Biochemist: The target is the PTS sugar transporter subunit IIA from Hyphomicrobiales, and the binder is an 80-residue minibinder.
Target sequence: MALSELLSLGRVLIDVPDCKRREVINLLAECFAADLGGEPPGYAEPLLEREKLGSTAIGKGIALPHGKMAALKRPAAAVAVLKQKCKFPTPDNVDVDIVIAFLSPDGPPQDVARIGDIVRELRDGNVVDAFRSAETPEQLIQALQGTGTRPGR
Starting binder: NEADRKMEEILKIFERLKEAVNEDEMRRLYNALMKALKNFRESDDELDEEQKEELRELATLAKILKLDWLFFERKKERKQ

Computed backbone of the complex, before any changes:
Amino acid sequence: MALSELLSLGRVLIDVPDCKRREVINLLAECFAADLGGEPPGYAEPLLEREKLGSTAIGKGIALPHGKMAALKRPAAAVAVLKQKCKFPTPDNVDVDIVIAFLSPDGPPQDVARIGDIVRELRDGNVVDAFRSAETPEQLIQALQGTGTRPGR
Amino acid sequence: NEADRKMEEILKIFERLKEAVNEDEMRRLYNALMKALKNFRESDDELDEEQKEELRELATLAKILKLDWLFFERKKERKQ
């Protein structure tokens, strides 16, 4: 399942000024609630509880807060591109400027594969550069889809 | 080559870890994976930068996924 299929325009935040990890997660929870219904704390709590066990920063300025939310009908993601880098515990000492929250009604093993797929998409430096230069949510989602450039190889 | 074979073995363990059905199996496979990763890095096989990045990615993902699995099982038990 591609990251672009997990997103919507209302769940992409560009040029976010907040720098603290909890505040970014709370902003993303507000996007989930505004787009999918319910209240922001219902989305924030699973993300924050998982983050407390150990950072979800994967390196190169990217963090992937995630959690299980049984009330969801399907997996969903939200993205924040930060104007100011944010401190997470990181494997490479690079502060975070891209935060991708992932919530799912499932759990292992389905979510293990999904998280792995998201990370694999973000290995493409062109995708990450496009995230950092995006001026609109549409541009960010288009970078994940690649207009006419991927025949499936 | 020897590095490619070792990488394939590590990926096979990782695939089995993703399919673990209980905590004991997950823990055994996680420990096997981390040991294999450590042994590969210490074997001094010549790795290109792509292979080094893949090993770092696998180690990072494995640690994240282990915590996911343990957290999921603990929340299930506490909510029963």
Every complex and every outcome we discuss comes from a structure prediction model, and no assay has measured any of it. The first edit is T60A, on the binder's helix 3. In the starting design, T60 rests against the target's I58, a loop residue. What happens with alanine there?

Structural biologist: The design is predicted to bind better than the start, so T60A is carried forward and this becomes the incumbent. A60 makes no lasting contact of its own, and the binder shifts on the target. K18, on helix 1, moves from the target's V112 to A113 and forms a salt bridge with D117, while K75 loses its salt bridge with the target's E49. My inference is that the smaller, nonpolar side chain makes the new placement easier.

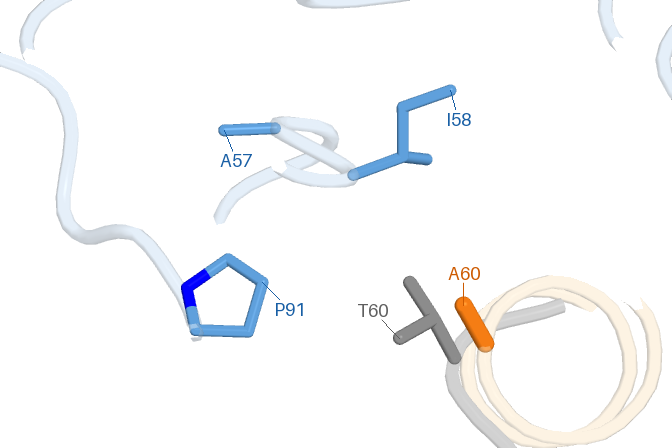
Close-up of T60A, with the old side chain gray, the new one orange, and the target's A57, I58 and P91 in blue. Each close-up shows one of several predicted models, with close polar atoms joined by dashes; the text counts only contacts that most of the models share.

Biochemist: Next come three edits on helix 3: E54H/E57H/I64V. In the incumbent, E54 has a salt bridge with the target's R120 and also lies against R123. E57 pairs with R123 and touches V119. I64 offers a backbone hydrogen bond to R50.

Structural biologist: This one is predicted to bind far worse, and the incumbent stays. The model settles on no placement it trusts, so new contacts can't be read. A likely factor is that both histidines give up a full negative charge facing the target's arginines. The three edits came together, though, so none can be blamed alone.

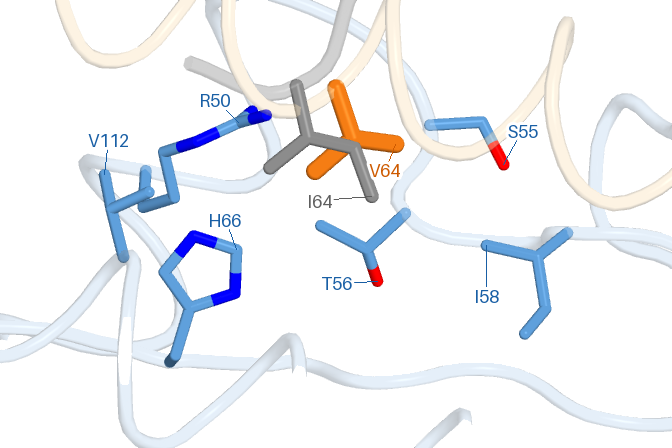
Close-up of I64V, with the target's R50, S55, T56, I58, H66 and V112 drawn.

Biochemist: Now a single edit on helix 1, L11K. L11 comes only loosely near the target's R120.

Structural biologist: With lysine, the design is predicted to bind better, so L11K joins T60A in the incumbent. K11 has no lasting contact with the target, and M26 on helix 2 loses its touch on the target's P109. Perhaps a charged side chain is simply more at home than leucine at a spot that is mostly exposed to water. The contacts themselves don't account for the gain.

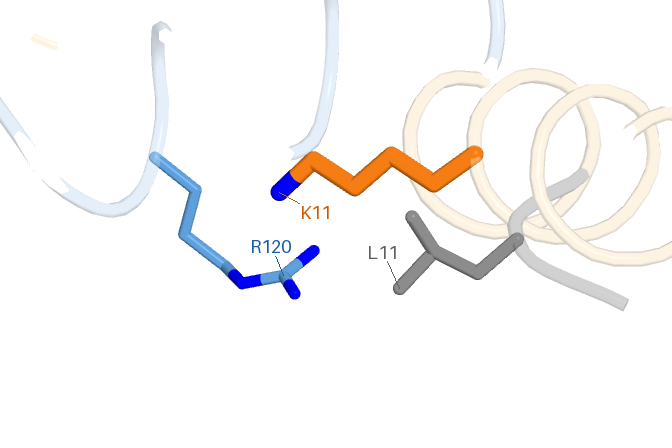
Close-up of L11K, with the target's R120 drawn.

Biochemist: Back to helix 3 for E57W/I64S/L65F. E57 pairs with the target's R123 and touches V119. I64 lies against T56 and V112 besides its backbone bond to R50. L65 covers V112.

Structural biologist: Far worse binding is predicted, and the incumbent is unchanged. W57 still touches the target's V119 and R123 but has no charge to pair with the arginine. S64 hydrogen-bonds to R50 and H66 yet gives up the contacts with T56 and V112, and F65 stays on V112. The loss of E57's charge and of I64's greasy surface could both matter, and the bundle doesn't separate them.

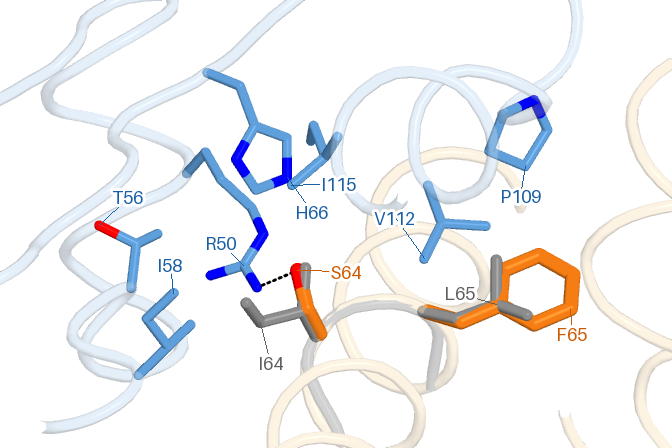
Close-up of I64S and L65F, with the target's R50, T56, I58, H66, P109, V112 and I115 drawn.

Biochemist: The following design carries A60W/I64K/D68F. A60 sits against the target's I58, and I64 has the contacts you just described. D68 forms a salt bridge with R50, hydrogen-bonds to H66, and also touches H66 and P109.

Structural biologist: It is predicted to bind far worse than the incumbent, which stays. Again there is no placement worth trusting, so I can't describe new contacts. One plausible reason is charge: K64 adds a positive side chain near the target's R50, while F68 removes the negative one that was pairing with it. How much W60 contributes is unknown.

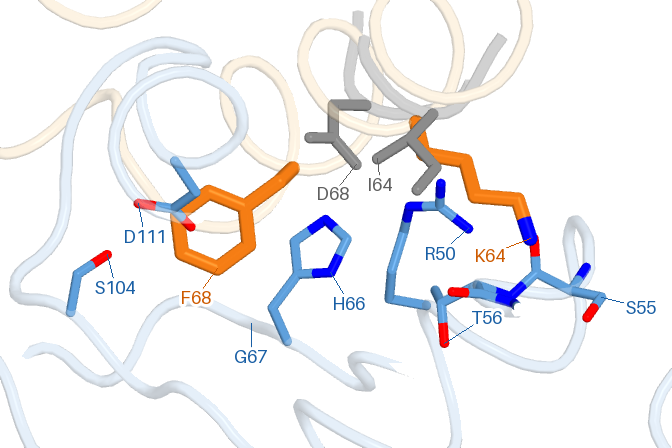
Close-up of I64K and D68F, with the variant laid onto the earlier design's pose and the target's R50, S55, T56, A57, H66, G67, S104 and D111 drawn.

Biochemist: Consider A60G/L67D/L70Y, all on helix 3. A60 touches the target's I58. L67 lies against L53 and G54, and L70 is only loosely near L53.

Structural biologist: The prediction is far worse binding, so the incumbent holds. The binder shifts, G60 and Y70 have no lasting contact, and D67 is only loosely near the target's R50, L53 and G54. Elsewhere, W69 comes off P109, and R56 ends up near K60, which has the same charge. I suspect that a short, charged side chain is a poor partner for L53, but three edits were made at once.

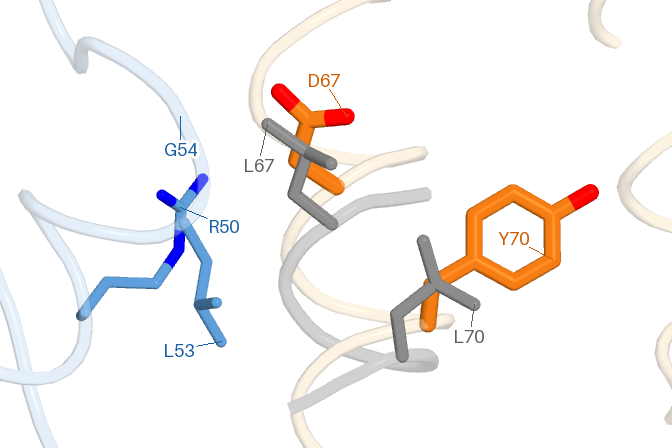
Close-up of L67D and L70Y, with the target's R50, L53 and G54 drawn.

Biochemist: Then W69V by itself. W69, also on helix 3, lies against the target's P109.

Structural biologist: That single edit is predicted to make binding far worse, and it is not kept. V69 has no lasting contact with the target. Other contacts go as well: K18's backbone bond to Q110, L61's touch on G116 and F71's on E49. Valine is smaller and has no aromatic ring, so it probably can't cover the proline as tryptophan does.

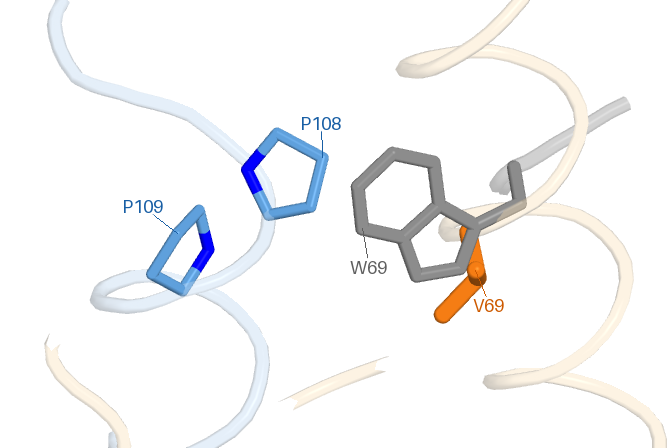
Close-up of W69V, with the target's P108 and P109 drawn.

Biochemist: What about L61T, on the same helix? L61 sits against the target's V112 and G116.

Structural biologist: It is predicted to bind about as well as the incumbent, which therefore stays. T61 is only loosely near the target's I58, G116 and V119. A60 gains P91 and L65 gains A113, while F71 lets go of E49 and K18 loses its backbone bond to Q110. Threonine is smaller and more polar, so this spot seems not to depend on leucine's bulk.

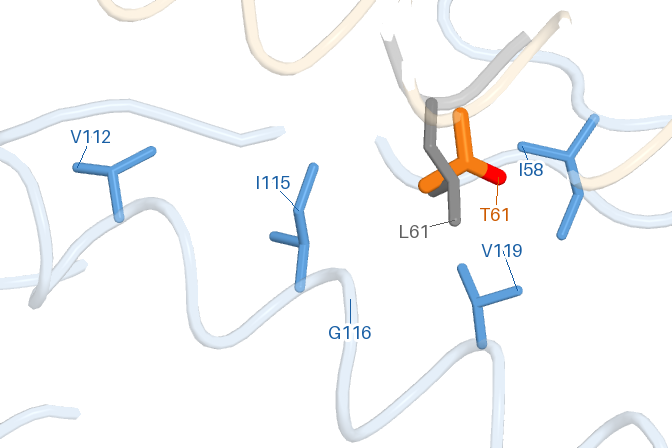
Close-up of L61T, with the target's I58, V112, I115, G116 and V119 drawn.

Biochemist: Next is F14Y/E53W/F71D. On helix 1, F14 is loosely near the target's V112 and A113. On helix 3, E53 has a salt bridge with K60, and F71 covers E49, R50 and L53.

Structural biologist: No real change is predicted in binding, and the incumbent remains. W53 still lies against the target's K60 without the charge pairing. D71 keeps only L53, and Y14 is loosely near G116. D68 gains contact with R50. Gains and losses may be cancelling here, so the result doesn't show that each edit is harmless alone.

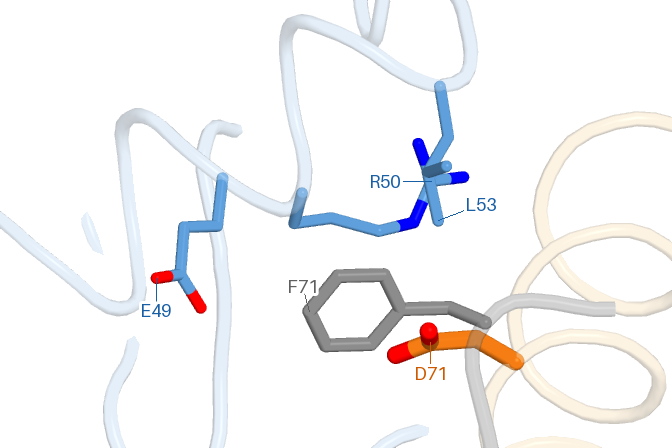
Close-up of F71D, with the target's E49, R50 and L53 drawn.

Biochemist: On helix 1 there is L17R. L17 makes a backbone hydrogen bond to the target's Q110 and lies against Q110 and A113.

Structural biologist: This design is predicted to bind worse, so the edit is dropped. R17 actually picks up a good deal: hydrogen bonds to the backbone of the target's V112 and A113, contact with V112 and G116, and a salt bridge with D117. It also lands near R120, and two positive charges repel each other. That may be part of the cost, along with K18's lost backbone bond to Q110.

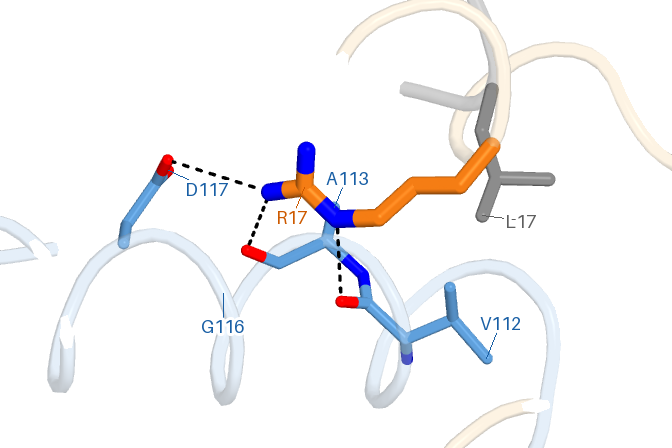
Close-up of L17R, with the old binder laid onto the new pose and the target's V112, A113, G116 and D117 drawn.

Biochemist: Just past helix 1, in the loop, the edit is A20E. A20 has a backbone hydrogen bond to the target's Q110.

Structural biologist: Binding is predicted to be far worse, and the incumbent stays. E20 has no lasting contact with the target, and K18's backbone bond to Q110 disappears too. E53 no longer rests on K60, nor W69 on P109. Glutamate is much larger than alanine and charged, so a likely reading is that this tight turn near the target has no room for it.

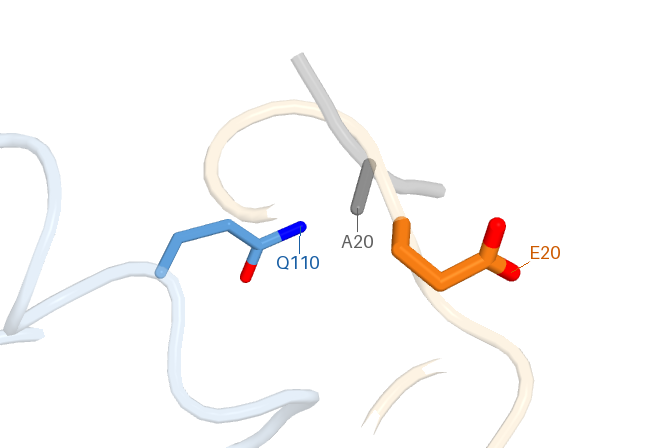
Close-up of A20E, with the target's Q110 drawn.

Biochemist: The next design combines E2D/K18T/L61T. E2, on helix 1, has no contact with the target. K18 has a backbone bond to Q110, touches A113 and forms a salt bridge with D117. L61 lies against V112 and G116.

Structural biologist: It is predicted to bind better, and all three edits join T60A and L11K in the incumbent. The binder shifts. T18 is only loosely near the target's V112, A113, G116 and R120, and T61 now rests on V119. E15 reaches R120, R56 reaches D92, and E57 moves from V119 to I58. L61T alone made no real difference, so the gain needs K18T, E2D or the combination. Removing a positive charge close to R120 may help, though that is a guess.

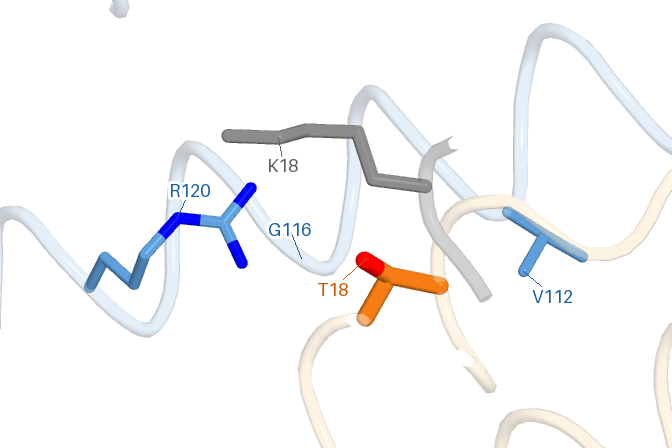
Close-up of K18T, with the old binder laid onto the new pose and the target's V112, G116 and R120 drawn.

Biochemist: From that incumbent, take E57L. E57 pairs with the target's R123 and touches I58.

Structural biologist: Far worse binding is predicted, and E57 is kept. L57 touches more of the target than before, reaching I58, K60, V119 and R123. What it cannot do is answer R123's positive charge. E54 does pick up a salt bridge with R123, but E53 loses its own with K60. The likeliest reason is the missing negative charge, since extra greasy contact doesn't make up for it.

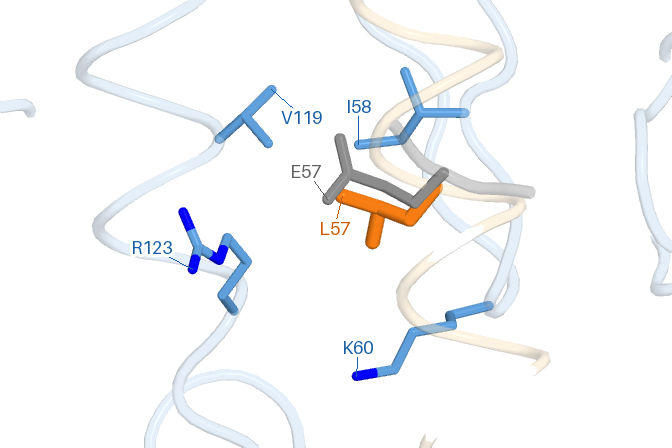
Close-up of E57L, with the target's I58, K60, V119 and R123 drawn.

Biochemist: One turn of the helix earlier, E53A. E53 lies along the target's K60 and forms a salt bridge with it.

Structural biologist: The two designs are predicted to bind about equally well, so the incumbent stays. A53 is only loosely near K60, and the salt bridge is gone. F72 trades the target's G67 and K68 for G107. Salt bridges exposed to water often add little, which would fit this result.

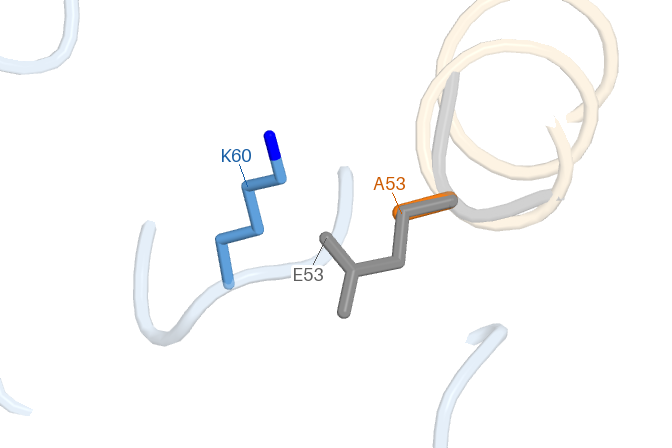
Close-up of E53A, with the target's K60 drawn.

Biochemist: And R56I? R56 rests against the target's D92.

Structural biologist: With isoleucine the design is predicted to bind worse, and R56 remains. I56 touches the target's P91 instead, while L65 and W69 lose contacts with V112, I115 and P108. Arginine's positive charge suits the negative D92, and isoleucine has none to offer, which is the probable reason.

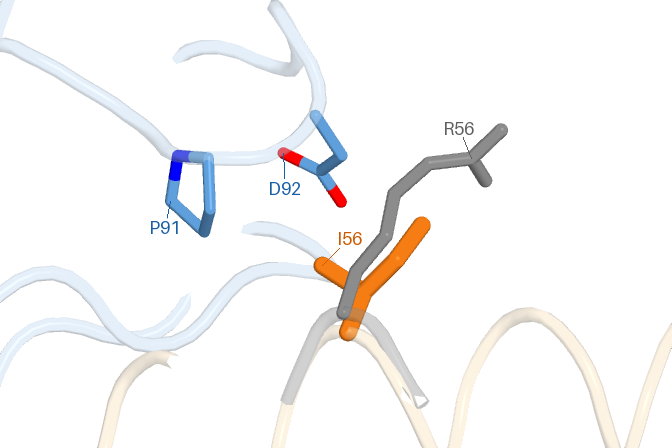
Close-up of R56I, with the target's P91 and D92 drawn.

Biochemist: Now E15D/L67A/F72A. On helix 1, E15 has a salt bridge with the target's R120. On helix 3, L67 covers R50 and L53, and F72 covers R50, G67, K68 and P108.

Structural biologist: This is predicted to bind far worse, leaving the incumbent in place. D15 keeps its salt bridge with R120. A67 is only loosely near the target's R50, and A72 touches P109 alone. Two large nonpolar side chains have been cut down to alanine, so lost surface is the natural suspect, but this design can't say which cut matters more.

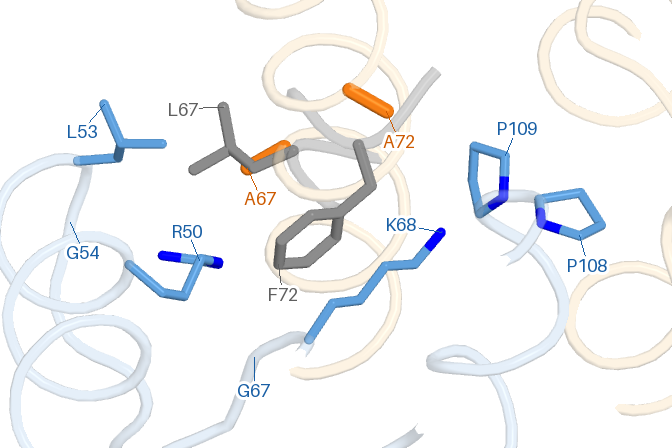
Close-up of F72A and L67A, with the target's R50, L53, G54, G67, K68, P108 and P109 drawn.

Biochemist: Next, M26F/Y30F on helix 2 with E49K on helix 3. None of these three residues contacts the target in the incumbent.

Structural biologist: Even so, the design is predicted to bind far worse and is set aside. The new residues don't contact the target either. E15 loses its touch on R120 and T61 its touch on V119, while E57 gains V119. Those small changes don't explain so large a drop, and the three edits can't be told apart.

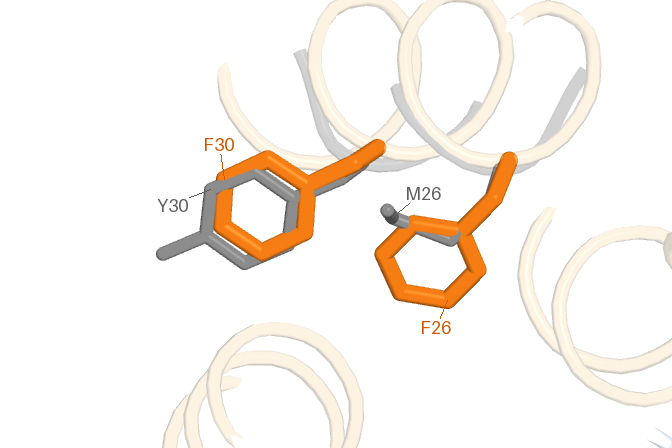
Close-up of M26F and Y30F, where no target residue is close enough to be drawn.

Biochemist: Then L67A alone, with L67 lying on the target's R50 and L53 as before.

Structural biologist: On its own, it is predicted to bind far worse, and the incumbent stays. A67 is only loosely near R50 and no longer reaches L53. W69 also loses P108 and V112. Alanine is probably too small to fill leucine's place, and here no other edit shares the blame.

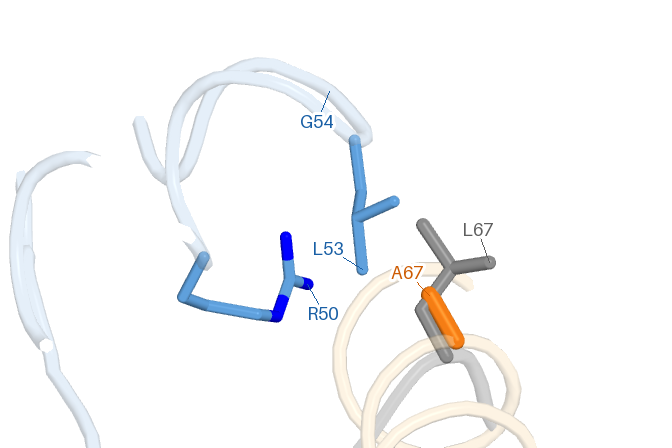
Close-up of L67A, with the target's R50, L53 and G54 drawn.

Biochemist: What of E53D, which keeps the charge on a shorter side chain? E53 still has its salt bridge with the target's K60.

Structural biologist: Binding is predicted to be about the same, so the edit is not taken up. D53 still rests against K60 but the salt bridge is lost, perhaps because aspartate is shorter. As with E53A, losing that pairing costs little in the predictions.

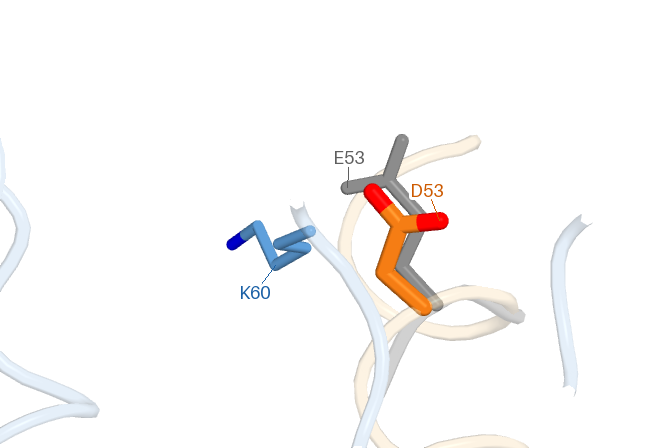
Close-up of E53D, with the target's K60 drawn.

Biochemist: Which design stands at the end, and how does it compare with the start?

Structural biologist: The best is the one carrying E2D/L11K/K18T/T60A/L61T, and it is predicted to bind far better than the starting design.
Final binder: NDADRKMEEIKKIFERLTEAVNEDEMRRLYNALMKALKNFRESDDELDEEQKEELRELAATAKILKLDWLFFERKKERKQ

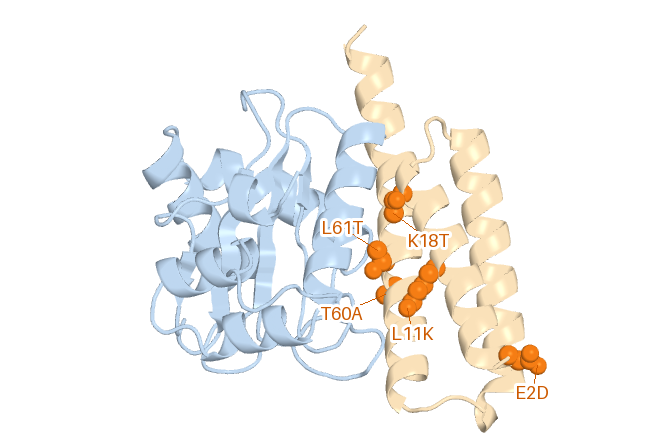
The whole final complex, with the target pale blue, the binder pale orange, and the side chains that differ from the start shown as orange spheres.

Biochemist: So what does this target want from a binder?

Structural biologist: The predictions favor a helix 3 that carries most of the interface. Position 67 wants a large nonpolar side chain against the target's R50 and L53: alanine alone is predicted to be far worse, and aspartate fails within a bundle. Position 69 wants tryptophan over P108, P109 and V112, since valine alone is far worse.

Biochemist: And the charged positions?

Structural biologist: Position 57 wants a negative charge facing the target's R123. Leucine alone fails there, and histidine and tryptophan fail in bundles. Position 56 does better with arginine near D92 than with isoleucine. D68 pairs with R50 and contacts H66, so keeping it looks sensible, though it was only changed alongside other edits. The same doubt applies to I64, where valine, serine and lysine all appear in failed bundles, and to F72. Position 53 is forgiving: its salt bridge with K60 can go at little predicted cost.

Biochemist: What should a designer avoid?

Structural biologist: Avoid arginine at 17, near the target's R120, and glutamate at 20, beside Q110. Small side chains are favored at 60, where alanine beats threonine, and accepted at 61, where threonine does as well as leucine. Lysine at 11 is favored without a clear contact to explain it, and threonine at 18 comes with a gain it may not own. Finally, treat residues away from the interface with care, because the bundle at 26, 30 and 49 is predicted to cost a great deal without touching the target at all.